The starting design is a 63-residue minibinder directed at centromere protein M from oysters (Ostreidae). All structures and binding effects described here are computed, and none has been measured.

Target sequence: MGDSVLMPYNKVPQYQLATVLLVGSEGLGKHKFGKCLINNTWFYLQVRTTITLPLPSSPDTDRPRIDYICFLIDLTSRDSLKTVEESLKHVDVRYFLGKCCFVALKVKNPEKRAIFIEQIAQLSKQYNSDVLYGSFETDDESAFLAEQILKSVEIAAGLKKNVSPMFLECTRSAVAREDAEEELVQ

Starting binder: MLSEADAEELIRLLAAAGAPPENVRLHPWYDDDKGEQGYYILVRRPTPAVRRVIREFRRRLSQ

This is the structural model for those sequences.
């Protein structure tokens, strides 16, 4: 039996840190979306990215708990779907209990679509996991997807809701639009 | 992504410029395909002094 299956670790969050893994082919915007998650999160978030599962072996590194998995699917690429289907074989079934989702991208180009929507619906049903449809083309579209995913990550990581997003509360004022700006240093 | 050393330096510079600790968040990032650890720093409500620090820091990184 192969032991390369990605397993959920435990149910107690560490320092209110949650870890999300973004799985998807090169060029899908994993890094752009990971930054968007960071910019929109109200809790401490670690991002990990990979093209496929299983993850590469790391003999000397304590692998952090992965609380949530996002599978990115390019609707204009049959290979993108096939890669996700292969990766799913390496995922412990406990992730399909609210600890993963599929993100179907490039929804605005139905003429270039290489995947039938029924195939995505079947995947969602097979793995008991939600599908989000959208685009990374604009910051607003990315933020919308990020907000939906962050709600699920918070729950999957077991973070307590009574920990206020004080960060967001401190920036609210009528005059603070210029003062409420955030800068991500990368 | 910032290296660990660059992230530590930026945090020190931000603190010296008066950024409250609650306005500075460190977000680890790991690229599993490359085996690379890096960091992003989110700075909320930067004052002009803090913005100058960030601008100078970015300029140094691009050298």
């Amino acid at each position: 039996m192969g032991d390369s299956v990605l397993m959920p670790y435990n149910k107690v969050p560490q320092y209110q840190l949650a870890t999300v893994l973004l799985v998807g082919s090169e060029g899908l915007g994993k890094h752009k979306f990971g930054k968007c998650l960071i910019n929109n999160t109200w809790f401490y978030l670690q991002v990990r990215t990979t093209i496929t599962l299983p993850l590469p072996s790391s003999p000397d590194t304590d692998r952090p708990r992965i609380d949530y998995i996002c599978f990115l699917i390019d609707l204009t690429s049959r290979d993108s779907l096939k890669t996700v289907e292969e990766s799913l074989k390496h995922v412990d079934v406990r992730y399909f209990l609210g600890k993963c989702c599929f993100v179907a991208l490039k929804v605005k180009n139905p003429e270039k679509r290489a995947i039938f929507i029924e195939q995505i619906a079947q995947l969602s049903k097979q793995y008991n996991s939600d599908v989000l449809y959208g685009s990374f083309e604009t910051d607003d579209e990315s933020a919308f997807l990020a907000e939906q995913i962050l709600k699920s990550v918070e729950i999957a990581a077991g973070l307590k809701k009574n920990v206020s997003p004080m960060f967001l509360e401190c920036t609210r004022s009528a005059v603070a639009r210029e003062d409420a700006e955030e800068e991500l240093v990368q | 992504m910032l290296s660990e050393a660059d992230a530590e330096e930026l945090i020190r510079l931000l603190a010296a410029a008066g950024a409250p600790p609650e306005n500075v968040r460190l977000h680890p990032w790991y690229d599993d395909d490359k085996g690379e650890q890096g960091y992003y720093i989110l700075v909320r409500r930067p004052t002009p002094a803090v913005r100058r620090v960030i601008r100078e820091f970015r300029r140094r990184l691009s050298q």

The binder has two helices and two strands, and each strand pairs with a target strand through backbone hydrogen bonds. The first, around binder His27 to Tyr30, follows target Leu45 to Thr49. The second, around binder Ile41 to Val43, follows target Glu183 to Val185. Binder Trp29 and Tyr40 rest on the target helix that carries Lys35 and Ile38.

Each round edits the incumbent, the best design so far, and is judged against it.

## Round 1: His27Ile

With His27Ile in place, the target is predicted to be engaged far worse than by the incumbent. In the binder's first strand, His27 lies against target Ile38 and hydrogen-bonds to the backbone of target Leu45. The isoleucine variant cannot be placed on the target with confidence, so its contacts are unknown. A purely hydrocarbon side chain cannot form hydrogen bonds, which may cost the strand an anchor. His27 stays.

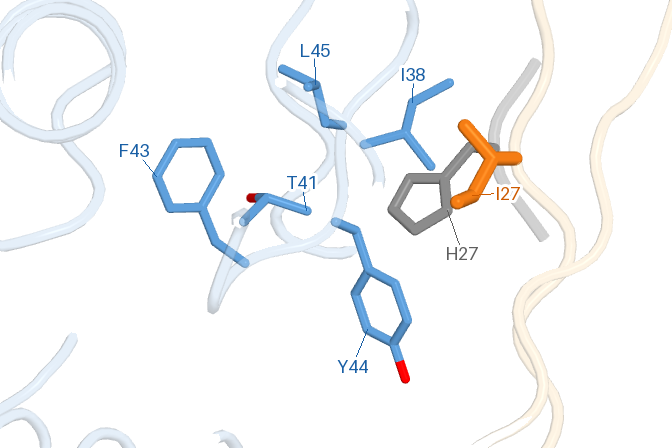
His27Ile near target Ile38, Tyr44 and Leu45, with the old side chain in gray, the new one in orange and target residues in blue. Each close-up shows one of several predicted models, with close polar atoms joined by dashes; the discussion ignores those that don't recur across predictions.

## Round 2: Asp32Tyr

As a variant of the incumbent, Asp32Tyr is a stronger predicted binder. In the loop after the first strand, Asp32 forms a salt bridge with target Arg48 and touches target Leu55. Tyrosine trades the salt bridge for a hydrogen bond, keeps the backbone pairing with target Thr49, and spreads across target Leu21, Thr50, Leu55 and Pro56. The wider coverage probably outweighs the loss of both the charge pair and binder Asp33's hydrogen bond to target Thr50. The edit is carried forward.

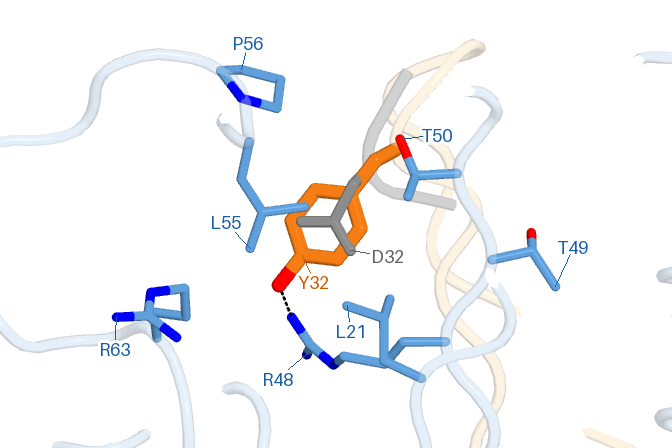
Asp32Tyr among target Leu21, Arg48, Thr50, Leu55 and Pro56.

## Round 3: Leu42Lys

The calculations suggest that Leu42Lys is favorable to binding. In the second strand, Leu42 only grazes target Ile38 and Asn39. Lysine lies along both and against target Leu184, hydrogen-bonds to the backbone of target Ile38, Asn39 and Thr41, and forms a salt bridge with target Glu182. A helix ends here, and the exposed carbonyls at such an end generally welcome a positive group. Although binder Arg25 loses its hydrogen bond to target Thr41, Lys42 joins the incumbent.

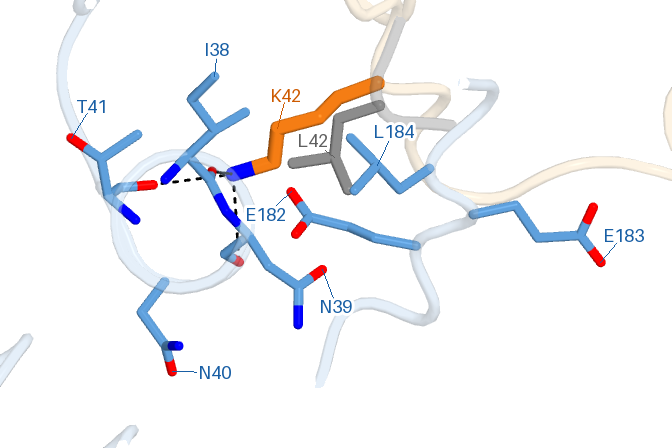
Leu42Lys beside target Ile38, Asn39, Thr41, Glu182 and Leu184.

## Round 4: Pro46Leu

The Pro46Leu variant is predicted to perform on par with the incumbent. Pro46, in the loop after the second strand, brushes target Glu181 and Glu183. Leucine makes firmer contact with Glu183, while binder Arg44 loses contact with target Glu182. This acidic surface seems to offer a hydrophobic side chain little, and the edit is set aside.

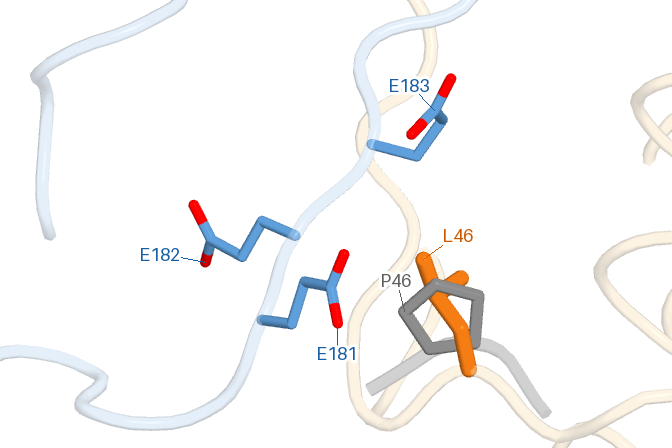
Pro46Leu next to target Glu181, Glu182 and Glu183.

## Round 5: Trp29Phe and Pro46Gly

Introduced together, Trp29Phe and Pro46Gly produce a predicted gain in binding. The smaller ring at first-strand position 29 keeps tryptophan's contacts with target His31, Gly34, Val47 and Thr49 but gives up Lys35 and Ile38. Gly46 has no lasting contact with the target. Elsewhere, binder Asp31 meets target His31, binder Arg51 loses a salt bridge to target Glu181, and binder Ile54 leaves target Val185.

Phenylalanine may fit more comfortably, or glycine may relax the loop, but the two effects cannot be separated. Both edits are carried forward.

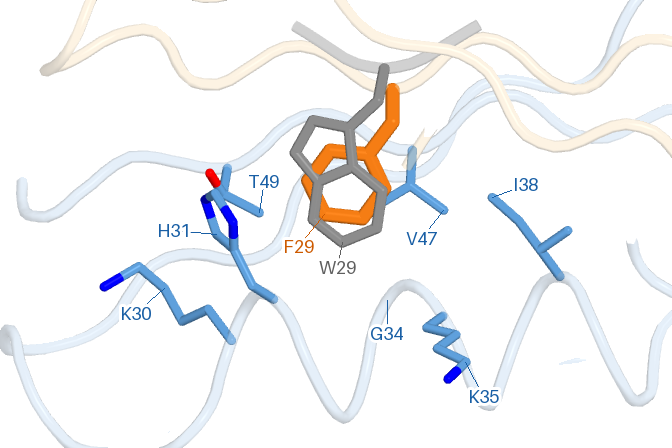
Trp29Phe with target His31, Gly34, Lys35, Ile38, Val47 and Thr49.

## Round 6: Gln37Leu and Tyr40Val

Think of Gln37Leu with Tyr40Val as a predicted downgrade to binding. Both sit in the second strand. Position 37 loses a faint contact with target Arg48. Val40 still touches target Ile38, Leu184 and Gln186 but falls short of Lys35, which binder Phe29 now contacts. Losing tyrosine's broad ring is a plausible cause, though Leu37 may share the blame. Neither edit is kept.

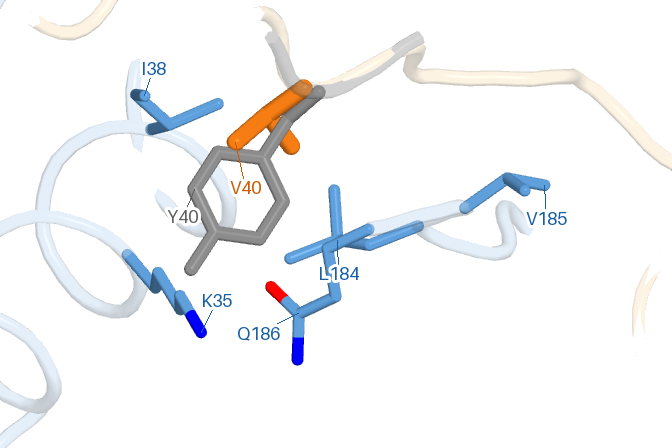
Tyr40Val near target Lys35, Ile38, Leu184 and Gln186.

## Round 7: Tyr32Glu

With Tyr32Glu in place, the target is expected to be engaged about as well as by the incumbent. Glutamate gives up target Leu21 but restores the salt bridge to Arg48 and still reaches Thr50, Leu55 and Pro56. Binder Asp33 also regains its hydrogen bond to target Thr50. Since tyrosine and glutamate both extend farther than the original aspartate, reach may matter more here than aromaticity. Tyr32 remains.

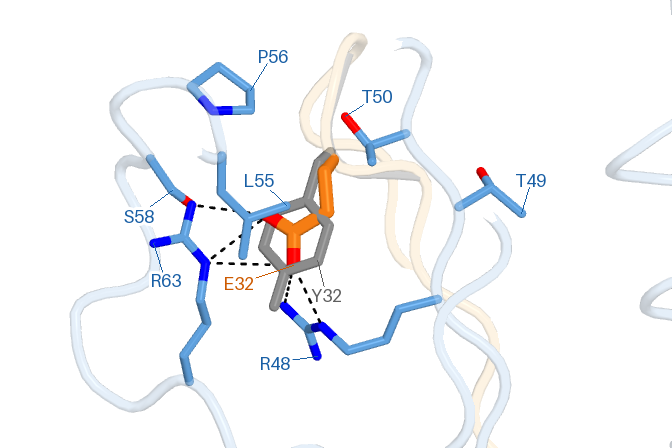
Tyr32Glu among target Arg48, Thr50, Leu55 and Pro56.

## Round 8: Glu8Val

Compared with the incumbent, Glu8Val is a weaker predicted binder. Neither residue at this first-helix position holds a contact with the target, so the interface does not explain the loss. A branched, hydrophobic valine may suit the helix surface poorly. Glu8 stays.

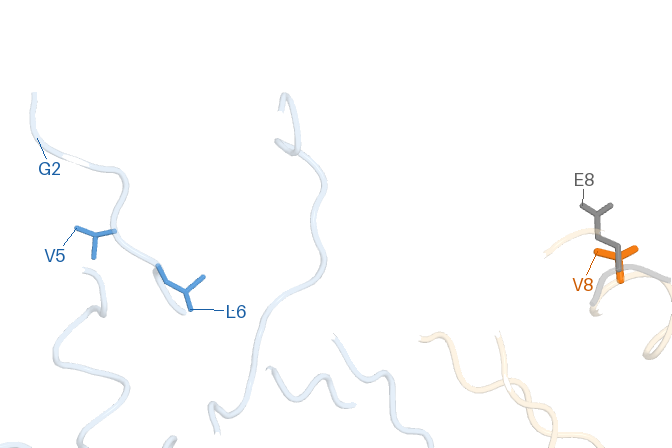
Glu8Val with target Gly2, Val5 and Leu6.

## Round 9: Met1Leu and Ile11Phe

In the model, Met1Leu together with Ile11Phe appears unfavorable to binding. The binder's first residue skims target Gln186 before and after, and position 11, in the first helix, has no persistent target contact in either form. The contacts identify neither a cause nor the edit responsible, and both edits are dropped.

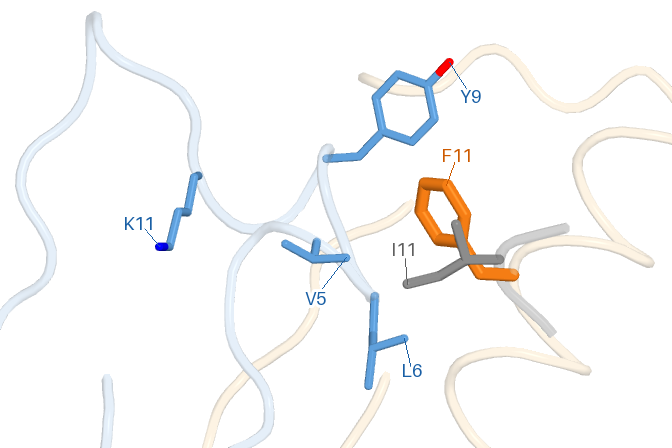
Ile11Phe with target Val5, Leu6, Tyr9 and Lys11.

## Round 10: Pro28Thr

Against the target, the Pro28Thr variant is predicted to perform worse than the incumbent. Pro28 rests against target Gln46 and pairs through its backbone with target Val47. Threonine preserves that pairing and adds hydrogen bonds to target Gln46 and Arg48, while binder Lys34 gains a salt bridge to target Glu26.

Extra polar contacts need not help, because the groups involved must first shed water. Proline may also hold the first strand in a shape ready for pairing. It is retained.

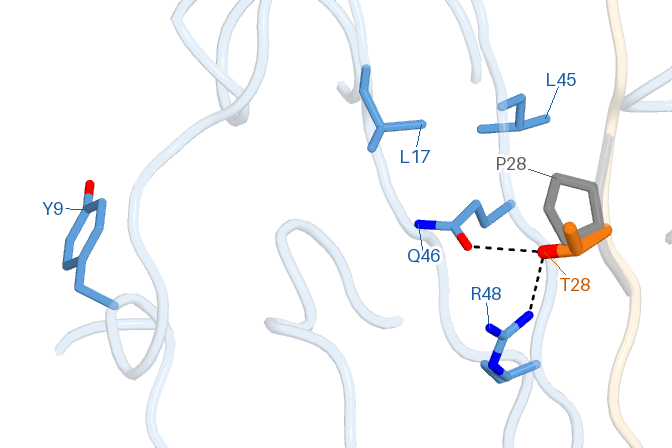
Pro28Thr beside target Leu45, Gln46 and Arg48.

## Round 11: Ile54Leu

Introduced into the incumbent, Ile54Leu produces essentially no change in predicted binding. Both isomers reach from the second helix to target Glu183, so the site seems tolerant of either shape. A new contact between binder Phe57 and target Val185 brings no evident benefit, and Ile54 stays.

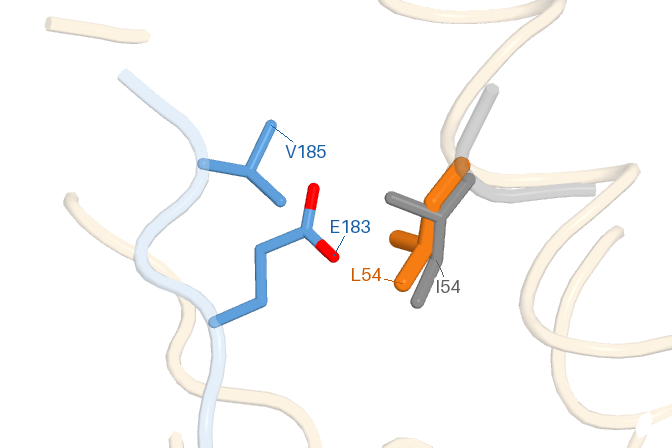
Ile54Leu next to target Glu183 and Val185.

## Round 12: Ala7Pro and Tyr39Glu

Think of Ala7Pro with Tyr39Glu as a large downgrade to predicted binding. Neither position has a stable target contact before or after, yet the binder shifts on the target. Binder Leu2, Leu10 and Phe29 lose contact with target Gln186, Val185 and Gly34, respectively. Proline may disrupt the first helix, or replacing the second strand's aromatic residue with a charged one may disturb the fold. Both edits are discarded.

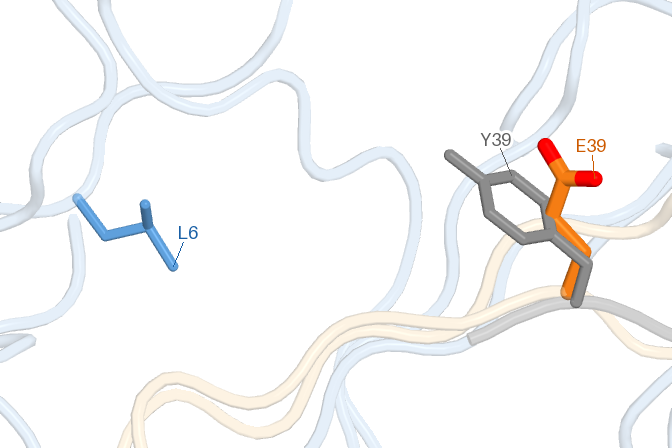
Tyr39Glu with target Leu6.

## Round 13: Arg45His

With Arg45His in place, predicted engagement of the target matches that of the incumbent. This loop residue keeps its backbone hydrogen bond with target Glu181 but loses contact with target Glu183. Meanwhile, binder Arg25 gains a hydrogen bond to the backbone of target Trp42, and binder Ile54 regains target Val185. The main chain probably does most of the work at position 45. The incumbent keeps arginine.

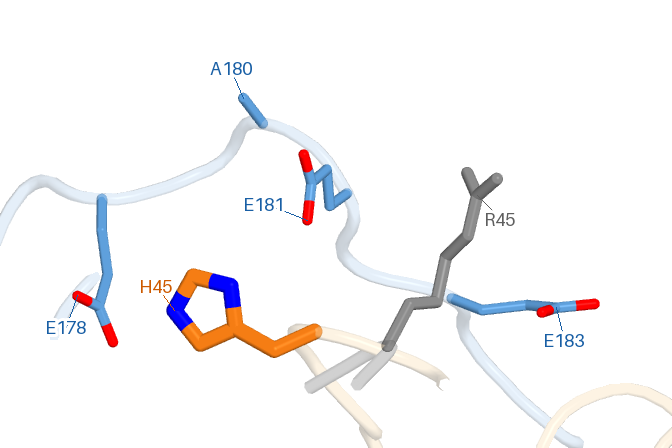
Arg45His near target Glu178, Ala180, Glu181 and Glu183.

## Round 14: Glu8Asn

The Glu8Asn variant is computed to bind about as effectively as the incumbent. Like glutamate, asparagine makes no sustained target contact, and the result suggests that the charge is dispensable. Asparagine is also a poor helix former, so the earlier loss with valine may owe more to hydrophobicity or branching than to helix preference alone. The edit is not adopted.

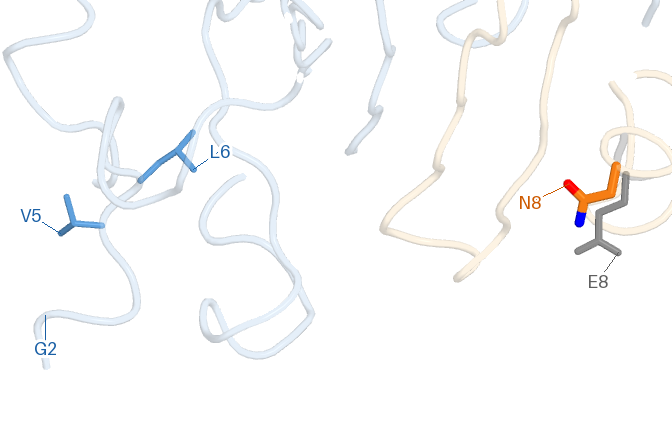
Glu8Asn with target Gly2, Val5 and Leu6.

## Round 15: Lys42Leu

It seems that Lys42Leu is unfavorable to predicted binding. Leucine still touches target Ile38 and Leu184 but cannot make lysine's hydrogen bonds to the backbone of target Ile38, Asn39 and Thr41. Binder Arg25 recovers its bond to Thr41, apparently without making up the difference. Lysine is preferred here even though it no longer forms the salt bridge to target Glu182, which points to the backbone bonds as its main contribution. Lys42 is kept.

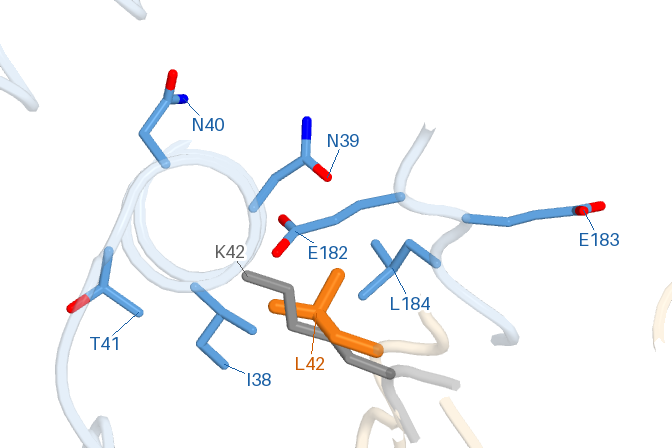
Lys42Leu beside target Ile38, Asn39, Thr41 and Leu184.

## Round 16: Pro21Ser

The Pro21Ser variant performs on par with the incumbent in the predictions. Neither residue at this loop position keeps contact with the target, and the loop appears to tolerate losing proline's rigidity. The incumbent is unchanged.

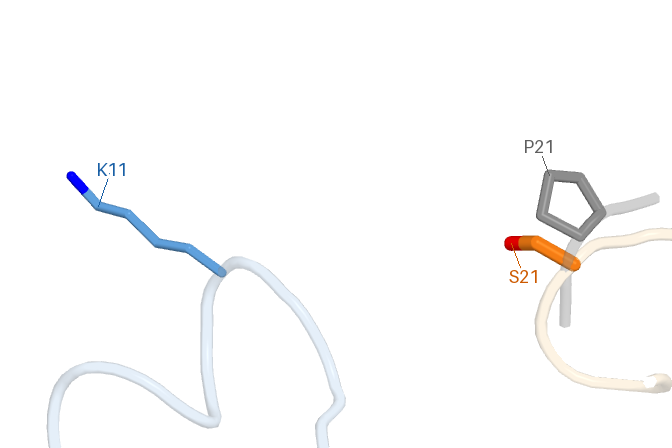
Pro21Ser with target Lys11.

## The resulting design

The best design is the one from round 5, carrying Trp29Phe, Asp32Tyr, Leu42Lys and Pro46Gly. Its modelled interface is a confident one, and its predicted binding is far better than that of the starting design.

Final binder: MLSEADAEELIRLLAAAGAPPENVRLHPFYDYDKGEQGYYIKVRRGTPAVRRVIREFRRRLSQ

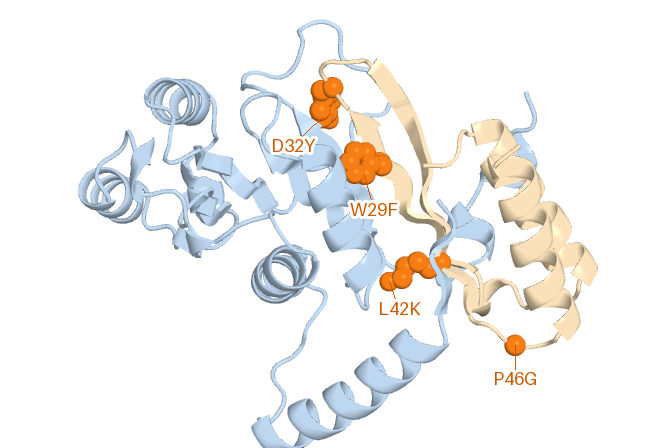
The whole final complex, with the target in pale blue, the binder in pale orange and the side chains that differ from the start as orange spheres.

## What this target wants

The predictions favor a binder that pairs its backbone with two target segments, Leu45 to Thr49 and Glu181 to Val185. Along the binder's first strand, they favor histidine at 27, hydrogen-bonded to the target backbone, and proline at 28. Position 32 does best with a side chain long enough to reach target Arg48, Thr50, Leu55 and Pro56, whether tyrosine or glutamate. Position 42 favors lysine, which can bond to the backbone at the end of the target helix.

Aromatic rings at binder positions 29 and 40 cover that helix, although the support for Phe29, Gly46 and Tyr40 comes only from paired edits. Binder positions 21, 45 and 54 tolerate the substitutions tried.

The predictions argue against isoleucine at binder position 27, leucine at 42, valine at 8, and giving up Pro28 for extra hydrogen bonds. They also warn against Pro7 with Glu39 and Leu1 with Phe11, pairs that lower predicted binding while making little or no contact with the target.